Mutating a minibinder against a Pseudomonadota alcohol dehydrogenase

The target is alcohol dehydrogenase from Pseudomonadota.

Target sequence: MVMNVKGYAALAVKEDLVPHSFVRRDPREDDVVIDILYSGVCHSDIHNAYNDWGGAKYPMVPGHEIIGRVVHVGKSVTKFNVGDLAGVGCMVDSCQHCSACEQGLEQYCVEGNTLTYNDIDRHDGLPTFGGYSDKIVVTEKFCGEGS

Starting binder sequence: GLPRERRLQRRIVRDVVRLLRERFGDRVEITADAYRDSEGLQVVVFVKPRRGSDVRIDMLKVYDYLMERLERYRINFELYVGN

This is the structural model for those sequences.
């Protein structure tokens, strides 16, 4: 089962962002679903969309400074309740079992972390799509609390 | 902040709002603020479609549009685009 999501994508290098429908994985027991209120824009979003660094994957839904509201929590989630504000940065996952991850240093994950967009979701093998969309599924470990 | 610094901050906010109004008219809601911290002069902007508007905000184009026109202020700029 998958979630239907609406957002905005660049379909090819240096093209305008256009409406784009896509799917995200159903939330797992440690995931939250966030209705996105705002997505921040960084210089890196422009560089990614223009493929300035190579490795751009299209369609590309940018945005990795996400502010939103939790609308669903998985059975094992303890950090958030429905209705809480939450943030998502540039990483959404990691292996969660290497030395770096066990120490809370997921940016140094030995297997590599998973980026919020322009990457591959480690659970379903589908592309990751960023915050220029209406909702996102992220493990609670990679969500920041917003009071 | 000094009185001159506060006047600069207010002018930058007015320019941001004016630029977004020139581009989008009354179809968007805008919140903007400017302040100084240890990293320099910060400008933060939130923009989203006004309720009932069909305006589409291309966040990358809006970012470039504002950065180009605000570069003379030598600011650190953050743009947030909502639904």
């Amino acid at each position: 089962m998958v979630m239907n999501v609406k957002g905005y994508a660049a379909l090819a290098v240096k093209e305008d962002l256009v409406p784009h429908s896509f799917v995200r994985r159903d939330p797992r027991e440690d995931d939250v679903v966030i209705d996105i209120l705002y997505s921040g824009v960084c210089h890196s979003d422009i560089h990614n969309a223009y493929n300035d660094w190579g490795g751009a994957k299209y369609p590309m839904v940018p945005g990795h400074e996400i502010i939103g509201r939790v609308v669903h929590v998985g059975k094992s989630v303890t950090k958030f309740n429905v209705g809480d504000l939450a943030g998502v940065g540039c990483m959404v996952d990691s292996c969660q079992h290497c030395s770096a991850c066990e120490q809370g240093l997921e940016q140094y994950c030995v297997e590599g972390n998973t980026l919020t967009y322009n990457d591959i979701d480690r659970h379903d093998g589908l592309p990751t799509f960023g915050g220029y969309s209406d909702k996102i599924v992220v493990t609670e470990k990679f969500c920041g609390e917003g009071s | 902040g000094l009185p001159r610094e506060r006047r600069l901050q207010r002018r930058i906010v007015r320019d941001v709002v004016r630029l977004l109004r020139e581009r989008f008219g009354d179809r968007v809601e805008i919140t903007a603020d400017a302040y100084r911290d240890s990293e320099g002069l910060q400008v933060v902007v939130f923009v989203k479609p006004r309720r009932g508007s069909d305006v589409r905000i291309d966040m990358l184009k809006v970012y470039d549009y504002l950065m180009e026109r605000l570069e003379r202020y030598r600011i650190n700029f953050e743009l947030y685009v909502g639904n």

Every structure and every effect on binding described here comes from computation, not from an experiment.

The thing to know about L60Y is that it greatly weakens the predicted interaction with the target. L60, in the binder's second helix, rests against target L17 and D45. Tyrosine leaves both and lies among target V41, I46, A49, Y50 and P62. Its rigid, hydroxyl-tipped ring may fit this largely nonpolar patch poorly, despite reaching further. The starting binder remains the parent sequence, the best so far, on which the next design is built.

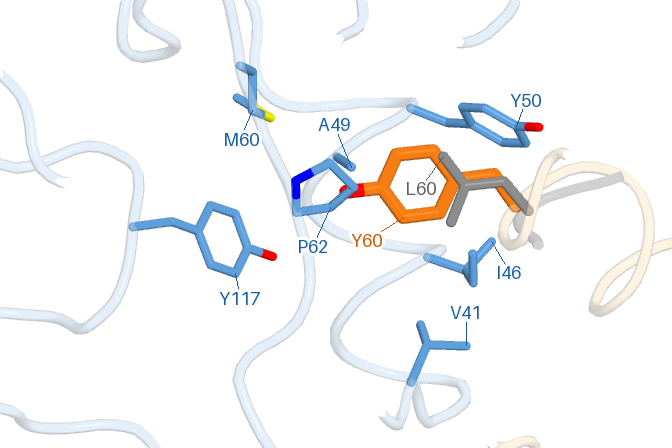
L60Y beside target V41, I46, A49, Y50 and P62, with the old side chain in gray, the new one in orange and target residues in blue. In every panel, a dashed line is a polar contact in that particular model; the text goes by what most predictions agree on, which may be fewer bonds.

In silico, F46R should lower affinity for the target. Position 46, on the binder's second strand, touches target Y38 with either side chain, so the contacts do not explain the loss. A flexible, positively charged group may be a poorer neighbor there. The mutation is dropped.

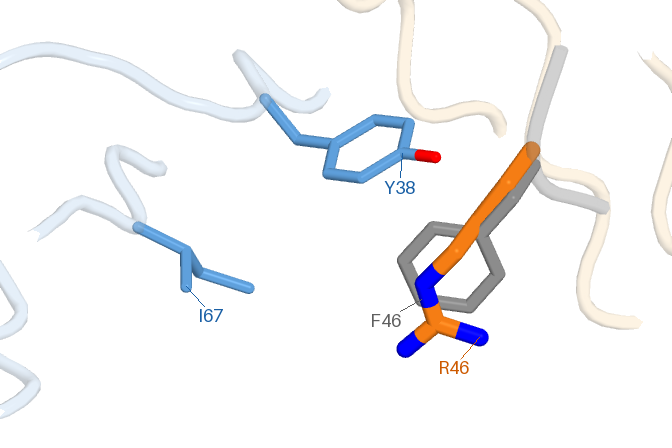
F46R with target Y38 and I67.

Our model suggests that R56W enhances recognition of the target. In a binder loop, R56 lies against target Y8 and P19. Tryptophan keeps Y8 and trades P19 for S39, V41 and Y132, plausibly because its broad ring suits these aromatic and aliphatic surfaces. Nearby, binder D54 gains a hydrogen bond to target Y8, and binder I57 a backbone hydrogen bond with target L17, although binder K48, D58 and M59 give up some packing. This design becomes the parent sequence.

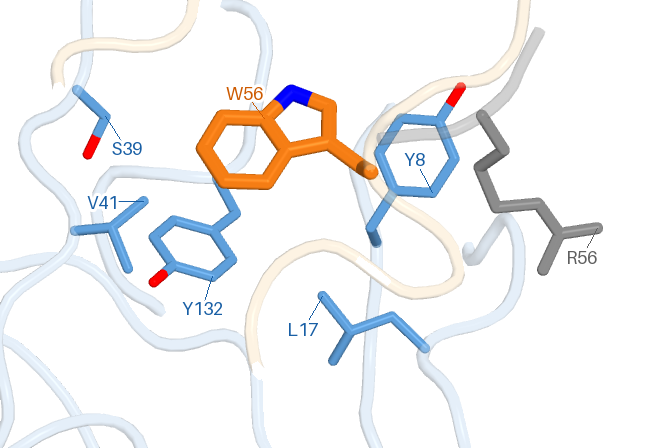
R56W with target Y8, L17, S39, V41 and Y132, the old binder overlaid on the new pose.

L60Y/K61G is predicted to weaken the interaction severely. This time binder Y60 keeps the leucine's current partners, target L17, I46 and Y132, adds D45 and A49, and hydrogen-bonds to the D45 backbone. Glycine removes the salt bridge from binder K61 to target D16 and may loosen the helix. Since L60Y has already fared badly alone, the cost of K61G is unclear. Neither is kept.

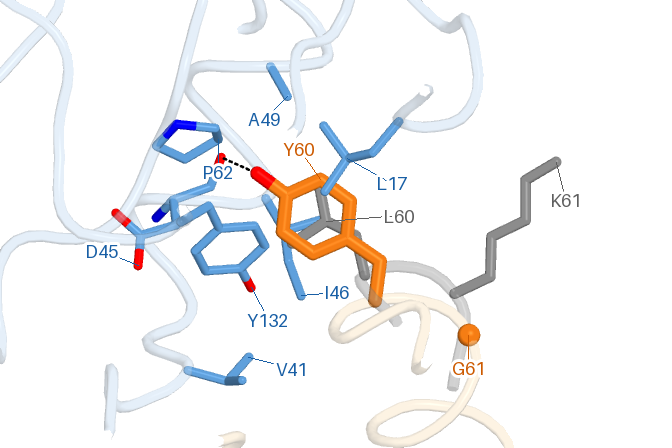
L60Y/K61G with target L17, V41, D45, I46, A49, P62 and Y132.

In silico, F46E/D64N should leave affinity about where it is. Binder E46 still meets target Y38, and position 64, in the second helix, still meets target I46. Unless the mutations offset each other, position 46 does not need a ring, and the earlier trouble may be specific to arginine. The parent sequence stays.

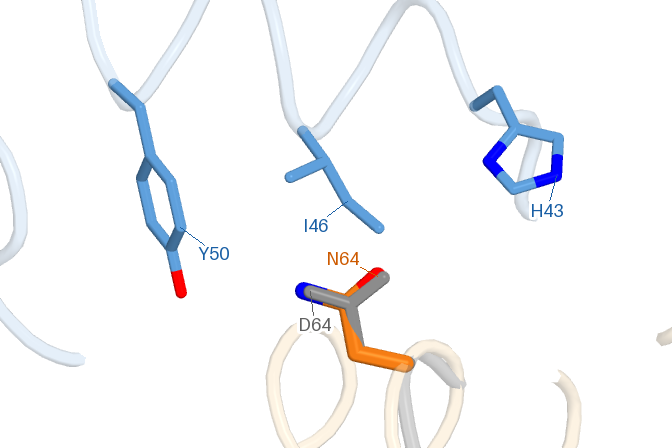
D64N with target H43, I46 and Y50.

Our model suggests that D58R/L60W has little effect on recognition. Binder loop position 58 has no lasting contact before or after. W60 retains target L17, I46 and Y132, extends to D45, A49 and P62, and hydrogen-bonds to Y132, while binder D54 lets go of target Y8 and W56 of target V41. A large ring can evidently fit at 60, at least alongside D58R, so size alone is unlikely to explain the tyrosine results. The pair is not retained.

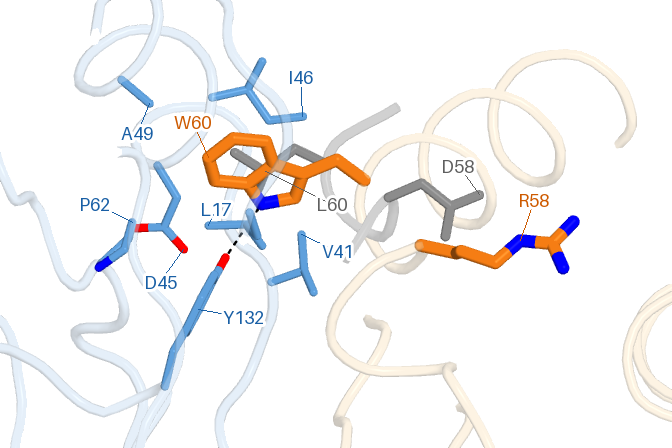
D58R/L60W with target L17, V41, D45, I46, A49, P62 and Y132.

The thing to know about G82M is that it leaves the computed interaction essentially alone. G82, on the binder's third strand, only grazes target L37 and Y38. Methionine settles against Y38, but binder Y80 loses target I67, perhaps cancelling any benefit. Glycine stays.

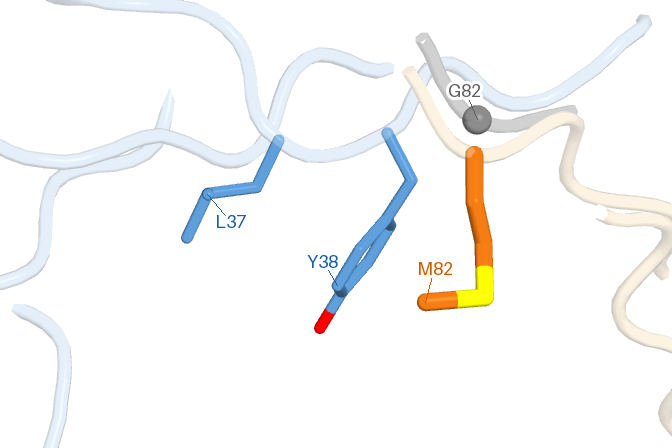
G82M with target L37 and Y38.

L60I is expected to lower affinity. Isoleucine keeps target L17 and I46 but misses Y132. Binder W56 also loses target V41, and binder I57 its backbone bond with target L17. Branching next to the backbone probably suits this helical site less well than leucine's shape does, so leucine stays.

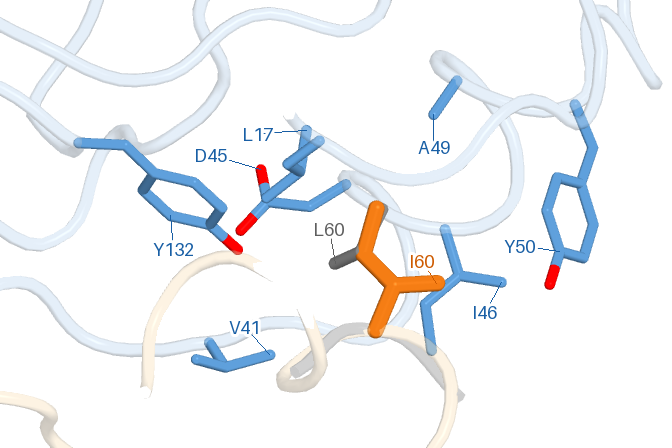
L60I with target L17, V41, D45, I46, A49, Y50 and Y132.

Our model suggests that W56R/K61G greatly hinders recognition. The restored arginine touches only target P19, giving up Y8, S39, V41 and Y132, and glycine again removes the salt bridge to target D16. Binder D58 also ends up near D16, a like charge. Undoing the helpful tryptophan probably accounts for part of the loss, and K61G may add to it. Both are discarded.

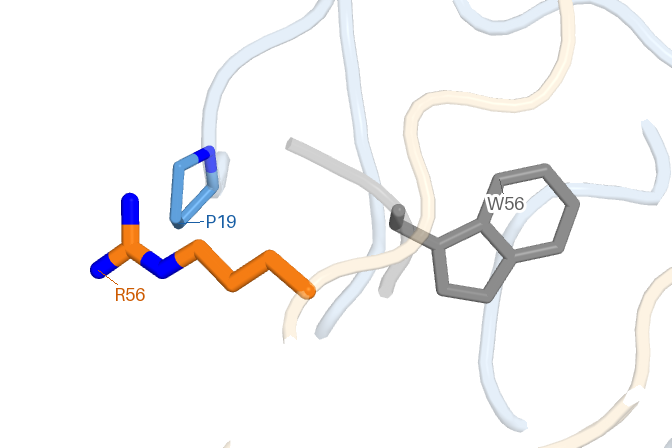
W56R with target P19, the old binder overlaid on the new pose.

L79A/Y80F sharply weakens the predicted interaction. Both positions lie on the binder's third strand, which pairs with the target backbone. A79 keeps the backbone hydrogen bond with target V41 but loses leucine's side-chain contact with it. F80 keeps target Y38, G40 and I67 and adds E65. The lost nonpolar cover over V41 is the likelier cause, though the mutations are not separated. The parent sequence is unchanged.

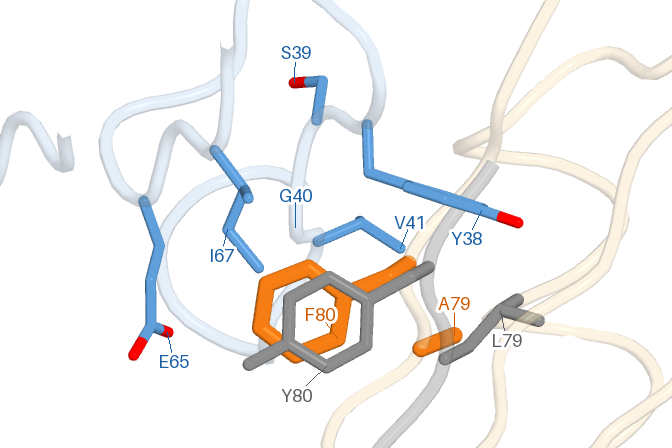
L79A/Y80F with target Y38, S39, G40, V41, E65 and I67.

In silico, W56R/Y63F should reduce affinity. In the binder's second helix, F63 touches the same target residues as tyrosine: V41, C42, H43 and I46. Binder R56 falls back to target Y8 and P19, and the D54 and I57 hydrogen bonds gained with tryptophan disappear. That points to the reversion as the main cost, and the design is set aside.

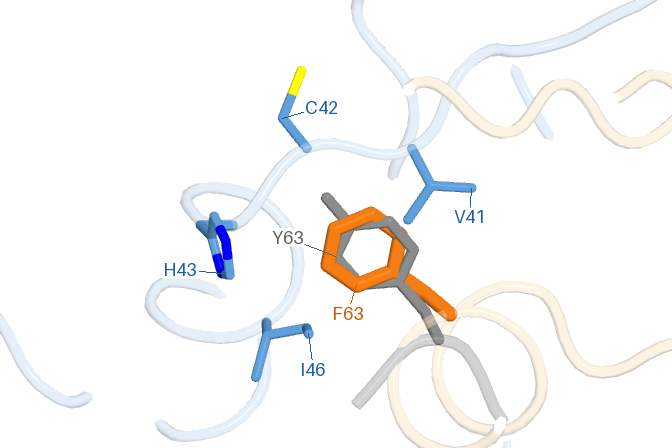
Y63F with target V41, C42, H43 and I46.

Our model suggests that D64S/N83V improves recognition. Binder S64 has only a faint contact with target I46, where aspartate sat against it. At the binder's C-terminus, N83 hydrogen-bonds to the backbone of target I36 and S133. Valine trades those bonds for close contact with target I36, Y38, S133 and D134, and preserves the backbone pairing with L37. Elsewhere, binder M59 regains target V41 and W56 loses target S39. A compact nonpolar residue may seat the end of the strand better, but removing the charge at 64 could also contribute. Both mutations enter the parent sequence.

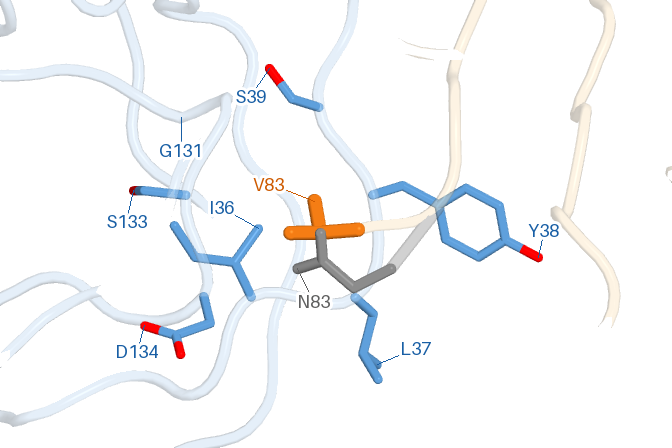
N83V with target I36, L37, Y38, S39, G131, S133 and D134.

The thing to know about Y63F/Y80H is that the modelled interaction hardly changes. Binder F63 again keeps all of tyrosine's partners, while H80 holds target Y38 and G40 but loses I67. Neither tyrosine hydroxyl appears essential, which supports attributing the W56R/Y63F loss to arginine. With no gain, both tyrosines stay.

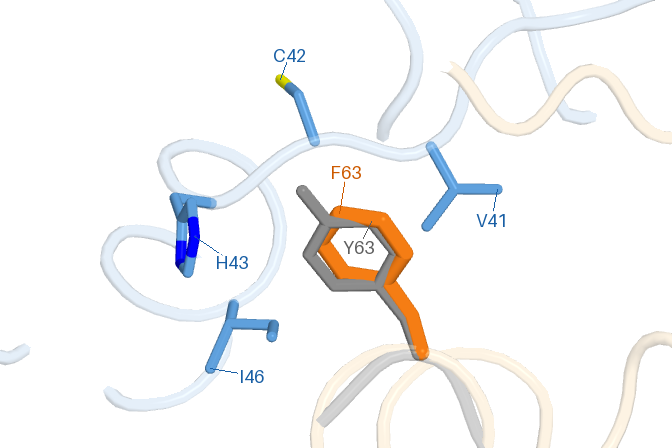
Y63F with target V41, C42, H43 and I46.

I57L is not expected to alter affinity appreciably. This binder loop side chain moves from target D16 to Y8, V18 and P19, while its backbone bond with target L17 persists. That bond may matter more than which isomer sits there. Isoleucine is retained.

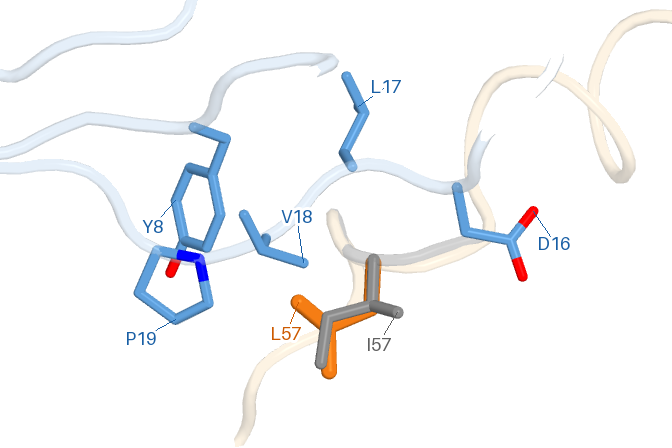
I57L with target Y8, D16, L17, V18 and P19.

Our model suggests that G82E strongly hinders recognition. Glutamate meets target Y38, as the tolerated methionine did, so its negative charge is a more likely problem than its bulk. Further off, binder D54 loses target Y8, W56 loses target V41, and D58 approaches the like-charged target D16. The local contact does not explain these shifts. The mutation is dropped.

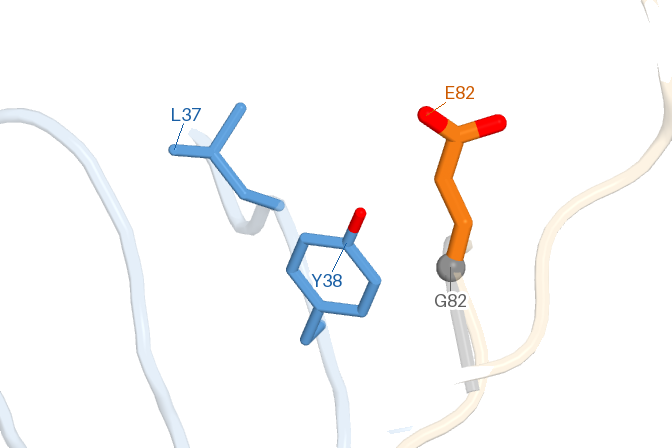
G82E with target L37 and Y38.

K48H/L60V makes the predicted interaction much weaker. On the binder's second strand, histidine lies against target Y38, which lysine only brushes. Binder V60 keeps target L17 and I46 but no longer reaches D45 or Y132. The resemblance to L60I suggests that a short, beta-branched residue underfills the site, though K48H may share the cost. Neither is carried forward.

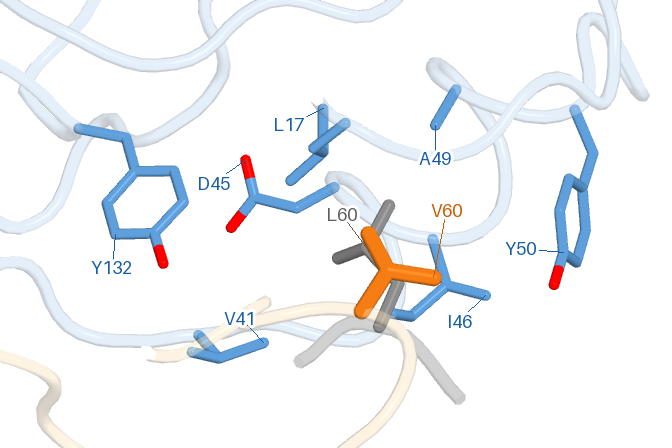
L60V with target L17, V41, D45, I46, A49, Y50 and Y132.

In silico, D54E/L79S should lower affinity substantially. In the binder loop, the longer E54 loses aspartate's hydrogen bond and packing with target Y8. Binder S79, like alanine before it, keeps the backbone bond with target V41 but loses the side-chain contact. Binder W56 also leaves target V41 and Y132. Because the Y8 bond was lost without penalty in D58R/L60W, shrinking L79 is the stronger suspect, though it is never tested alone. The parent sequence stands.

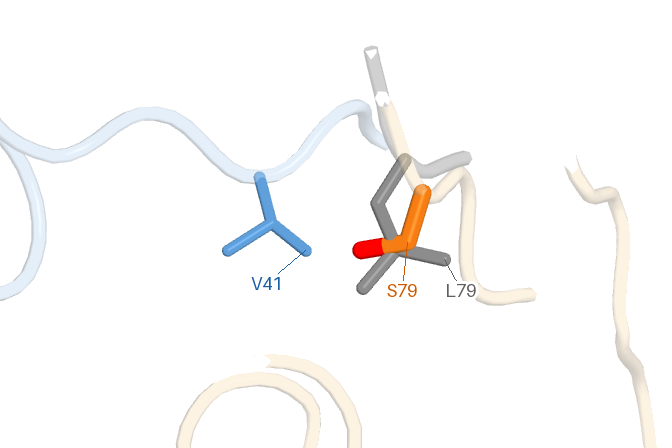
L79S with target V41.

The best design overall is R56W/D64S/N83V. It is predicted to bind far better than the starting binder, and its modelled interface is confident.

Final binder sequence: GLPRERRLQRRIVRDVVRLLRERFGDRVEITADAYRDSEGLQVVVFVKPRRGSDVWIDMLKVYSYLMERLERYRINFELYVGV

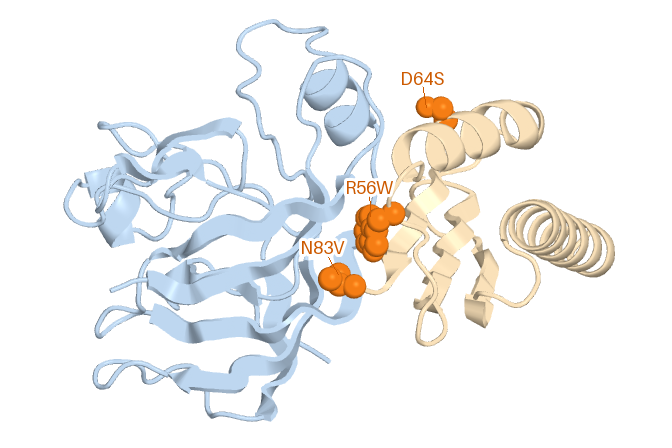
The final complex, with the target in pale blue, the binder in pale orange and side chains that differ from the start as orange spheres.

The predictions favor a binder whose strand pairs with the target backbone, through binder 79, 81 and 83 to target V41, S39 and L37, with nonpolar side chains covering the surface alongside. On that strand they favor leucine at 79 over target V41, a ring at 80 over Y38 and G40, and valine at 83, whose gain comes together with serine at 64. In the binder loop, they favor tryptophan at 56 against target Y8, V41 and Y132, with isoleucine or leucine at 57 bonding to the target L17 backbone. In the helix, they favor leucine at 60 between target L17, I46 and Y132, and tyrosine or phenylalanine at 63 against target V41 to I46. Binder K61 is worth keeping opposite target D16, although its contribution is not isolated.

On the binder, the predictions argue against arginine at 46 or 56, tyrosine or beta-branched residues at 60, and glutamate at 82. Less certainly, they also disfavor glycine at 61 and small residues at 79. Touching more of the target does not by itself improve predicted binding.